The target, a cupin type-2 domain-containing protein from Oscillatoriophycideae: MSQFFPNYELVQLGSGIELKVFNCQDTIFQFASVEPNAQLESHQHRESQLGMILNGSLVMDLNGNKTLMQPLSHVYVAESNLLHGASNPLPQMTTSFDLKRITDDSETSILKLLPDEDTITNLPCQSVTGTWFKISIIKIPSGCPIPSHQSEQAEIGFILNGELQITIDNEEQCLNSDQIYYAPSQVLHQGNNLSNQEIYLIKILI

The starting binder, a helical minibinder of 74 residues: DFENRDDLDRILLKVLKRVAKADPKATDEIEEEGIKLLASLDKKGKNTLQIYRAFKKFFEEHGLSTALVGQLAI

Structure prediction before any mutation:
């Protein structure tokens, strides 16, 4: 089993919510599918949690403060042990990702992604930086490389469409939208958009 | 964290009660074993995914349905 290209475990919550859960060393990453009107009961855990809506909408309940979250625009952050829950108010499926990690300090917030430039590719992007993470949505043109790089922060990435070739150390995979890559701290990785269309990469530095 | 463990105890008991409705093998003794397992995992600092996997195995070993164990992964 490759630590750079983990497989998911399918978890049914039994209330119209399905999770595809990935283990990335000290970090839990998950894709969520939330059926119309499904609700996730308020709960808490010591991991700090963040997430973003990918398609649809979700009412996020952060310790009683409810916010309607729109796709690809904001990141919610729930600090350690904060009560949180969610509901899908739409007549259609909502999809999102969530990430859980034990952190020393975090603050509950809802952060807006703002126009930025990706320092690895020099491509325009949208990004937001929190106390323990940075998230970028990067539009990568057809045939465009992602230069070899590394950082002190580990990186989790996935695409919304198309295909992305990723090489981490000596391992290579061509990913699609239900897969992620995990580049641990200080591990060289690179990529290339081998498809004939522009793709959207969501990159999470932790 | 004491507070996080209490919430998981509540969720575990809810799951066990639902399983016990459908399966007489879910006895009070199994419930007690489950609570002790959760306390042990919390003391060891296990995360929610590790707790979920431990309880999936626990339910399987006792011949119980795992259909509701996913609630421990939230």
């Amino acid at each position: 089993m490759s630590q750079f290209f983990p497989n998911y475990e399918l978890v049914q919550l039994g209330s119209g919510i399905e999770l595809k859960v990935f283990n990335c060393q000290d970090t839990i990453f998950q894709f969520a599918s939330v059926e119309p009107n499904a609700q996730l009961e308020s709960h808490q855990h010591r991991e700090s949690q963040l997430g973003m809506i990918l398609n649809g909408s979700l009412v996020m309940d952060l310790n009683g403060n409810k916010t309607l979250m729109q796709p690809l625009s904001h990141v919610y952050v729930a600090e350690s042990n904060l009560l949180h829950g969610a509901s899908n108010p739409l007549p259609q499926m909502t999809t999102s990702f969530d990430l859980k990690r034990i952190t020393d300090d975090s603050e509950t917030s809802i952060l807006k992604l703002l126009p930025d430039e990706d320092t690895i590719t020099n491509l325009p992007c949208q990004s937001v930086t929190g106390t323990w993470f940075k998230i970028s949505i990067i539009k990568i043109p057809s045939g465009c490389p992602i230069p070899s790089h590394q950082s002190e922060q580990a990186e989790i990435g996935f695409i919304l469409n198309g295909e992305l070739q990723i090489t981490i150390d000596n391992e290579e995979q061509c990913l699609n939208s239900d897969q992620i890559y995990y580049a641990p701290s200080q591990v060289l990785h690179q990529g290339n958009n081998l498809s004939n269309q522009e793709i959207y990469l969501i990159k999470i530095l932790i | 964290d004491f507070e996080n463990r209490d919430d998981l105890d509540r969720i575990l008991l809810k799951v066990l009660k639902r399983v016990a409705k459908a399966d007489p093998k879910a006895t009070d003794e199994i419930e007690e074993e489950g609570i002790k397992l959760l306390a042990s995992l919390d003391k060891k600092g296990k995360n929610t995914l590790q707790i979920y996997r431990a309880f999936k195995k626990f339910f399987e070993e006792h011949g119980l349905s795992t259909a509701l164990v996913g609630q421990l992964a939230i």

The site has a strand surface and a loop region. On the target's strands, Val11, Leu13, Val21 and Ile28 offer nonpolar surface, with Glu9 and Lys100 supplying charge, and these meet the binder's third helix and C-terminal end. The target's loops, at Glu41 through Glu47 and at Asn81, are more polar and lie along the binder's first helix. All structures and binding outcomes here are computational estimates, and none has been measured. Each mutant is built on the current lead and compared with it.

What happens to the starting binder with Leu8Gly in the first helix and Ile74Ala at the C-terminus?

Prediction: The mutant ranks better and becomes the current lead. Position 8 has no steady target contact before or after. Ala74 keeps isoleucine's packing against target Leu13, Leu40 and His43 and adds a backbone hydrogen bond to target Lys100, perhaps because a smaller residue lets the chain settle differently. Binder Ile11, Arg18 and Thr48 gain contacts with target His43, Glu41 and Glu47, respectively, while binder Asp7 loses its hydrogen bond to target Gln44. Neither replacement can be credited alone.

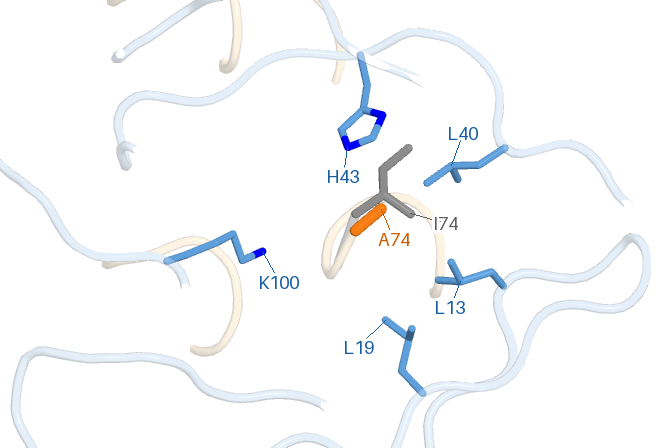
Ile74Ala, with the old side chain gray, the new one orange, and target Leu13, Leu40, His43 and Lys100 blue. The close-ups each come from a single predicted structure, whose polar contacts are dashed; some don't hold up in repeat predictions, and the text doesn't count them.

How do Asp7Pro and Ile11His fare in the first helix?

Prediction: They are expected to help, and both are carried forward. Pro7 rests against target Asn81, where aspartate had no lasting partner, and the backbone of binder Gly8 now hydrogen bonds to that asparagine. His11 keeps isoleucine's contact with target His43 and also reaches Gln44. A closer fit to these polar loops plausibly outweighs the loss of a hydrogen bond to target Glu47 and of packing against target Leu13.

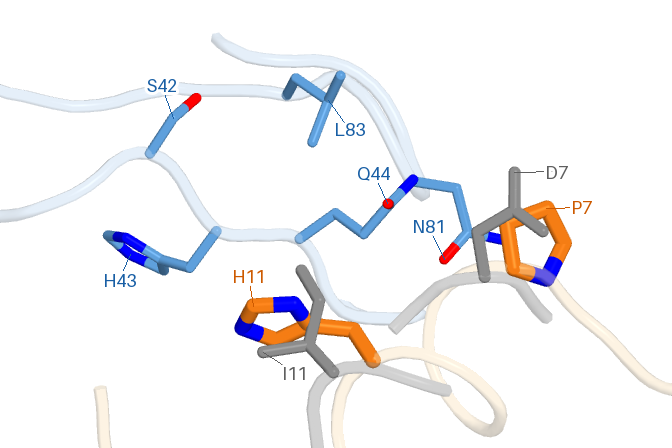
Ile11His and Asp7Pro with target Ser42, His43, Gln44 and Asn81.

What about Gln71Phe and Ala73Trp in the fourth helix?

Prediction: This mutant ranks far worse. In the current lead, Gln71 only grazes target Leu13, and the backbone of Ala73 hydrogen bonds to target Lys100. The mutant cannot be placed reliably on the target, so its contacts are unknown. The aromatic rings may be too bulky here.

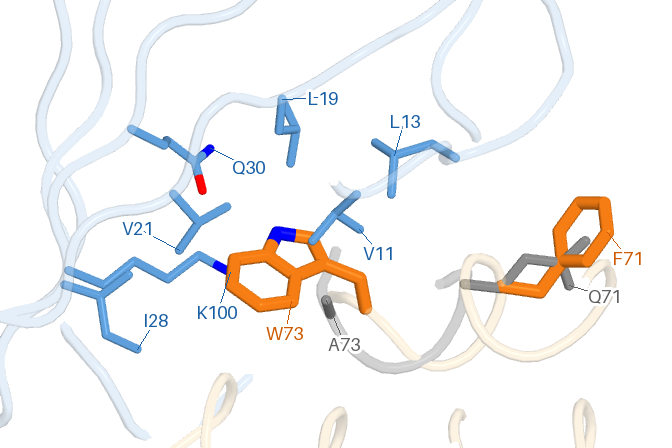
Ala73Trp and Gln71Phe with target Val11, Leu13, Val21 and Lys100.

What follows from Pro7Glu and Ala22Asn, both in the first helix?

Prediction: The pair is expected to hurt. Position 22 makes no steady contact either way, while Glu7 gives up proline's packing against target Asn81. Binder Asp6 and Gly8 lose their hydrogen bonds to that residue, and binder Asp9 loses its salt bridge to target Arg46. Proline's rigid ring may help hold this stretch in position, though the pair does not isolate it.

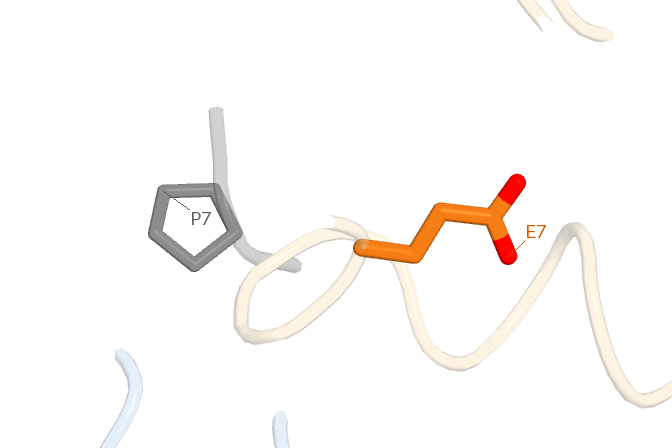
Pro7Glu, with the old binder laid onto the new pose and no target residue near enough to draw.

And Asp6Pro alone, in the loop before the first helix?

Prediction: It ranks worse. Aspartate hydrogen bonds to target Asn81, which proline's side chain cannot do. The binder also loses the Asp9 salt bridge to target Arg46 and the His11 contact with target Gln44. In this background, new packing by Pro7 against target Gln44 and by Ala74 against target Leu13 apparently does not compensate.

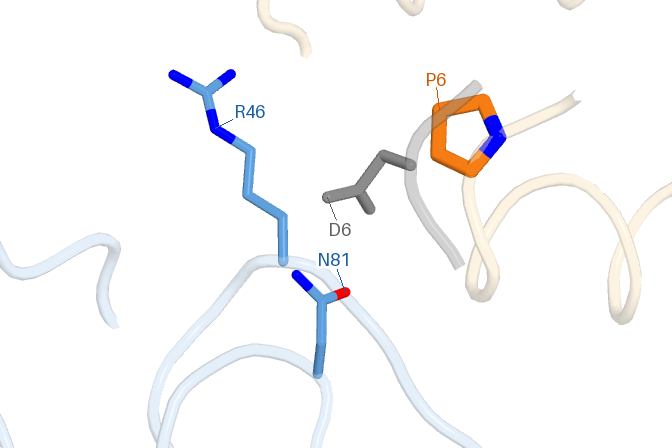
Asp6Pro with target Arg46 and Asn81.

Where does Gly8His rank when joined by Thr48Lys in the third helix?

Prediction: The mutant ranks worse than the current lead. His8 trades glycine's backbone bond to target Asn81 for packing against target His45 and Arg46. Lys48 still touches target His45 but lacks threonine's hydrogen bonds to target Glu47 and Lys100, and neighbouring binder Leu49 loses target Asn23 and Ile28. A long, positive side chain may sit poorly near Lys100, although either replacement could contribute.

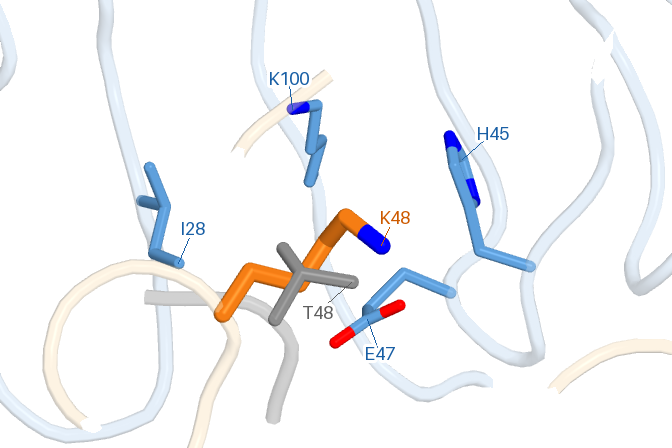
Thr48Lys with target Ile28, His45, Glu47 and Lys100.

What if the third helix carries Tyr52Phe and Arg53Pro?

Prediction: These are expected to hurt greatly. In the current lead, Tyr52 lies against target Val11 and Arg53 forms a salt bridge with target Glu9, but the mutant yields no trustworthy bound arrangement. Phenylalanine removes only a hydroxyl, whereas proline removes a charge and tends to break a helix from within. Proline is therefore the likelier cause, on chemical grounds alone.

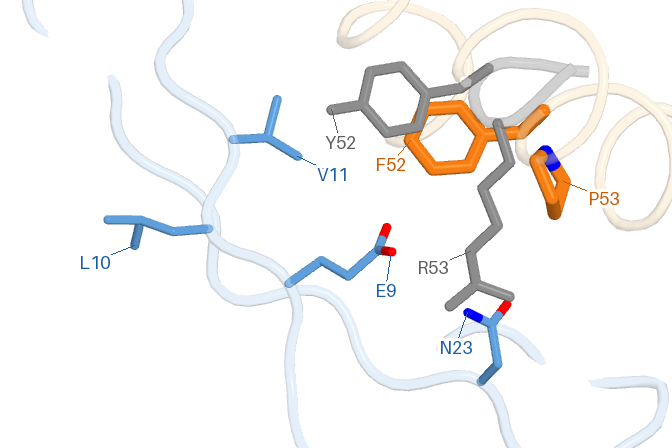
Tyr52Phe and Arg53Pro with target Glu9, Leu10, Val11 and Asn23.

What do Lys43Ser in the second helix and Glu60Lys in the third do?

Prediction: The ranking is about the same, and the current lead stays. Neither binder position engages the target steadily before or after, which probably explains why the altered charges matter so little.

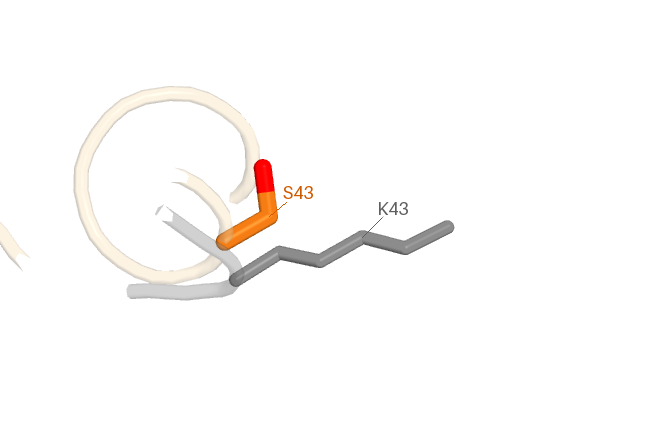
Lys43Ser, with no target residue near enough to draw.

How does the binder respond to His11Asn with Gly70Asn in the fourth helix?

Prediction: It ranks worse. Asn11 hydrogen bonds to the backbone of target Gln44 but drops histidine's packing against target His43. Where Gly70 only brushed the strand, Asn70 meets target Val11 and bonds to the backbone of target Gln12. Meanwhile, binder Asp9 and Asp42 lose salt bridges to target Arg46. The new hydrogen bonds seem not to repay what is lost.

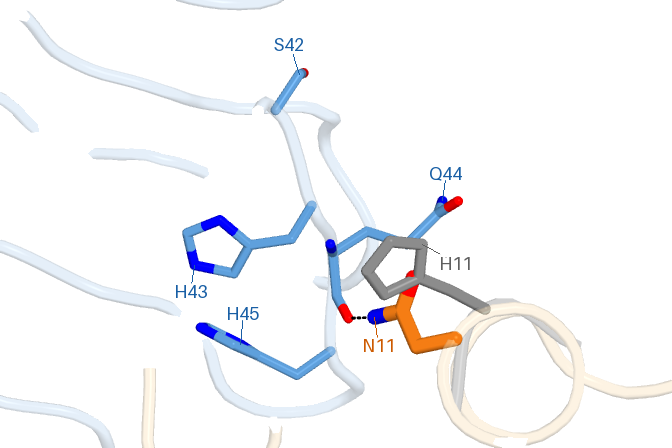
His11Asn with target Ser42, His43, Gln44 and His45.

What comes of pairing Gly8His with Ala73Met?

Prediction: Little change is expected, and neither is kept. His8 again exchanges target Asn81 for His45 and Arg46, and binder Asp6 and Pro7 also let go of Asn81. Met73 keeps the backbone bond to target Lys100 and adds nonpolar contact with target Val11 and Val21. Gains and losses may cancel, or both replacements may be nearly neutral.

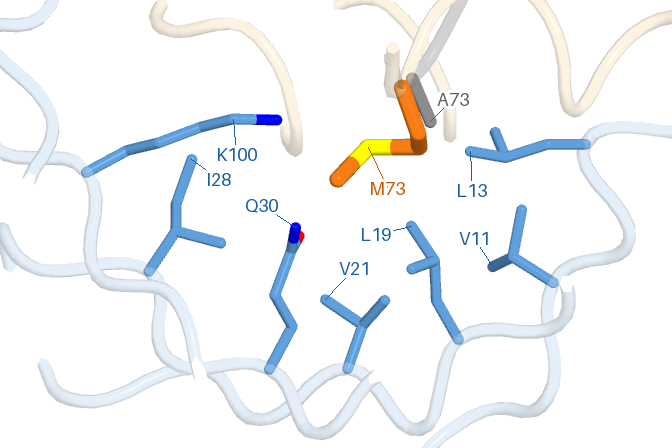
Ala73Met with target Val11, Leu13, Val21 and Lys100.

What does Leu12Lys do on its own in the first helix?

Prediction: It ranks far better and gives the new current lead. Leucine has no steady target contact, and lysine only skims target His45. Binder Thr48 also switches a hydrogen bond from target Lys100 to Glu47. These small changes do not explain so large a gain.

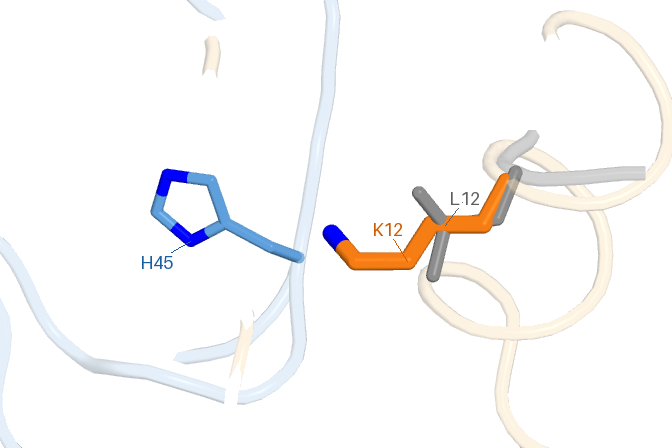
Leu12Lys with target His45.

How does Asp6Pro fare with Lys12 in place?

Prediction: It ranks about level and is not adopted. Aspartate's packing against target Arg46 and hydrogen bond to target Asn81 give way to a faint touch on Asn81. A new backbone hydrogen bond from binder Asp42 to target Arg46 may compensate. The same replacement ranked worse earlier, so its cost depends on the surrounding sequence.

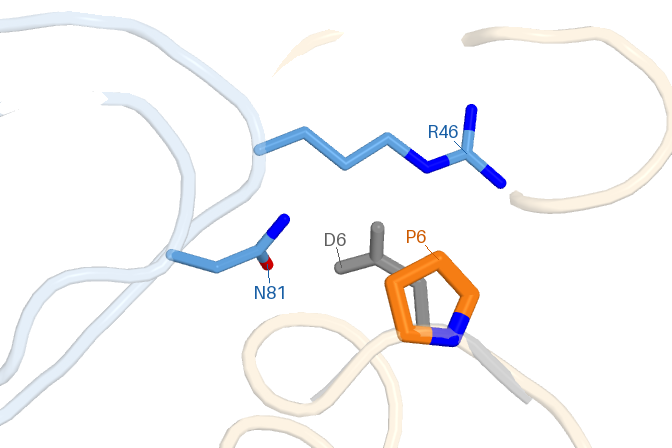
Asp6Pro beside target Arg46 and Asn81.

What about Asp9Gln in the first helix with Asn47Arg in the loop before the third?

Prediction: Together they are expected to hurt badly. Asp9 has only a marginal contact with target Arg46, and Gln9 has no steady one. Arg47 leaves asparagine's place against target Ile28, packing instead against target Asp26 and Ile102 and bonding to the backbone of target Gln25 and Asp26. The original seating may matter more than these additions, though the lost charge at binder position 9 could also count.

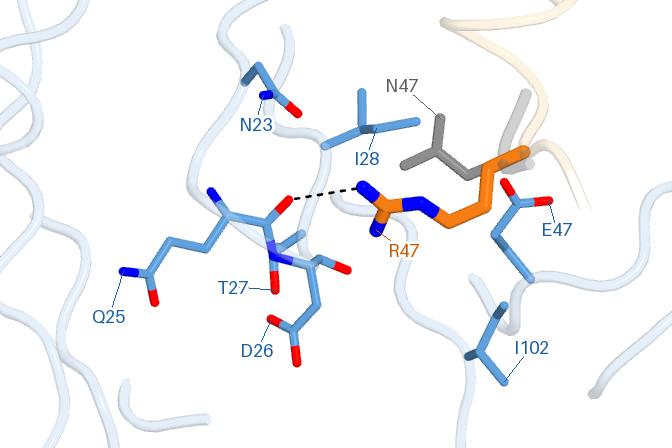
Asn47Arg with target Gln25, Asp26, Ile28 and Ile102.

Where does Ala74Leu alone leave the binder?

Prediction: It ranks worse. Alanine now rests only against target His43, while leucine also reaches target Leu13 and Leu40 and makes backbone hydrogen bonds to target His45 and Lys100. The richer contacts do not account for the drop, but the larger side chain may be awkward to accommodate.

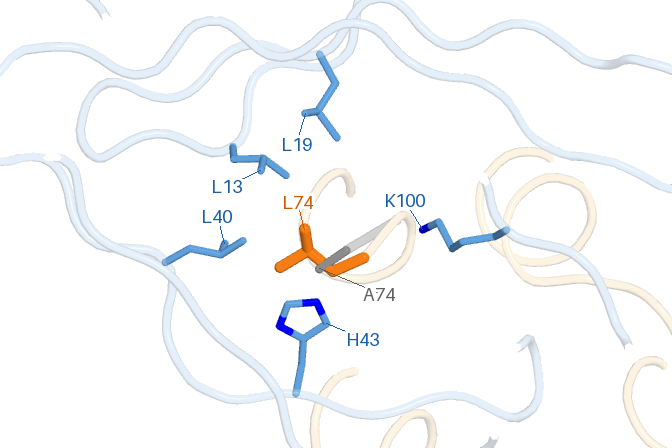
Ala74Leu with target Leu13, Leu40, His43 and Lys100.

What happens when His11Asn comes with Asn47Tyr?

Prediction: The mutant ranks far worse. Asn11 keeps contact with target His43 and Gln44 and adds a bond to the Gln44 backbone. Tyr47 retains target Ile28 and spreads onto target Asp26, Glu47 and Ile102, while binder Lys56 loses its salt bridge to target Glu9. Bulk at binder position 47 may shift the third helix, but Asn11 has appeared in a poorer mutant before and may share the blame.

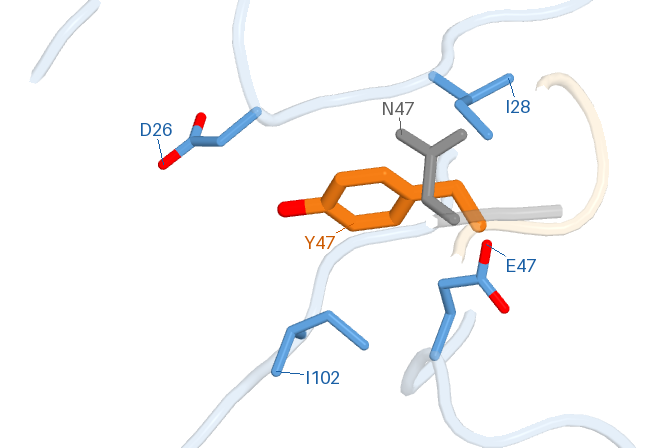
Asn47Tyr with target Asp26, Ile28, Glu47 and Ile102.

And Asp6Pro combined with Ala74Val?

Prediction: The ranking holds roughly steady, so the current lead remains. Pro6 reduces aspartate's contacts with target Arg46 and Asn81 to light touches. Val74 keeps target His43 and adds Leu13 and Leu40. Since Asp6Pro alone is neutral in this background, valine appears to be tolerated where the longer leucine is not.

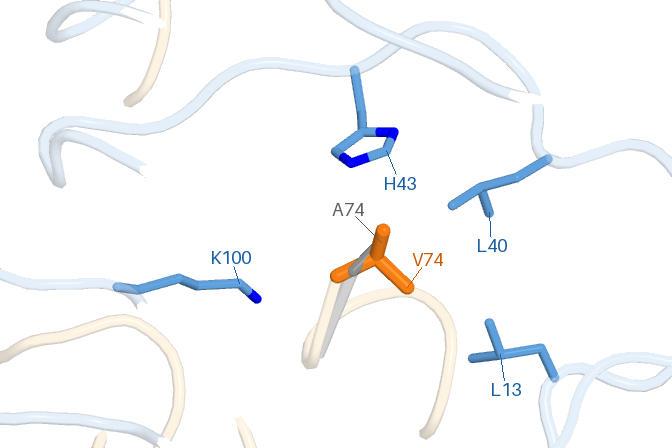
Ala74Val with target Leu13, Leu40, His43 and Lys100.

What is the effect of Pro7Val with Asn47Gly?

Prediction: They are expected to hurt severely. Val7 loses proline's packing against target Asn81 and only grazes target Gln44, and binder Asp6 loses its bond to Asn81. Gly47, lacking a side chain, gives up target Ile28 and scarcely meets target Glu47. Both replacements allow more backbone freedom and may loosen separate parts of the interface at once.

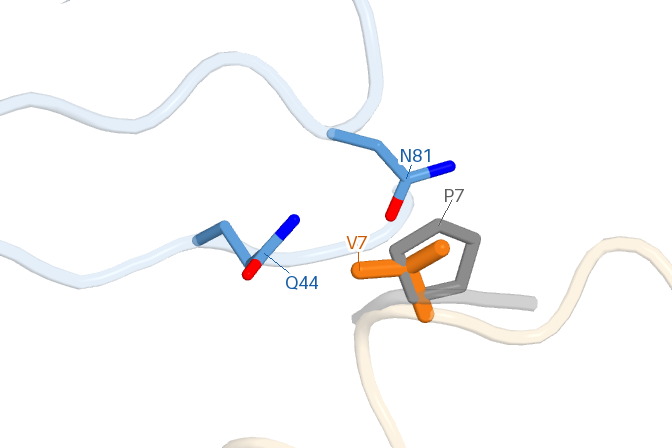
Pro7Val with target Gln44 and Asn81.

The best design overall carries Asp7Pro, Leu8Gly, Ile11His, Leu12Lys and Ile74Ala. It ranks far better than the start, and its interface is predicted with confidence.

Its sequence: DFENRDPGDRHKLKVLKRVAKADPKATDEIEEEGIKLLASLDKKGKNTLQIYRAFKKFFEEHGLSTALVGQLAA

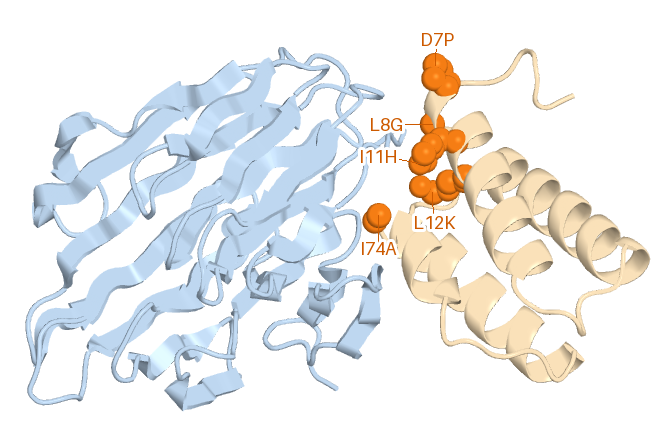
The whole final complex, with the target pale blue, the binder pale orange and the side chains that differ from the start as orange spheres.

What, then, does this target want from a binder? Along the target's loops, the predictions favor a rigid Pro7 and a minimal Gly8 beside target Asn81, His11 against target His43 and Gln44, and a positive Arg18 opposite target Glu41. They strongly favor lysine over leucine at binder position 12, the one gain traced to a single replacement, although its cause is unclear.

Toward the strands, the favored binder sets a modestly sized Asn47 against target Ile28 and a hydrogen-bonding Thr48 by target Glu47. Its Leu49 and Tyr52 cover the target's nonpolar Val21, Ile28 and Val11, and its positive Arg53 and Lys56 pair with target Glu9. At the binder's C-terminus, the predictions favor keeping the backbone bond from position 73 to target Lys100 and a small residue, alanine or valine, at 74.

Leucine at binder position 74 is disfavored. On the less certain evidence of paired replacements, so are proline within the third helix, aromatic residues at both 71 and 73, lysine at 48, asparagine at 11, and either a bulky residue or glycine at 47. Extra contacts alone do not reliably improve predicted binding to this target.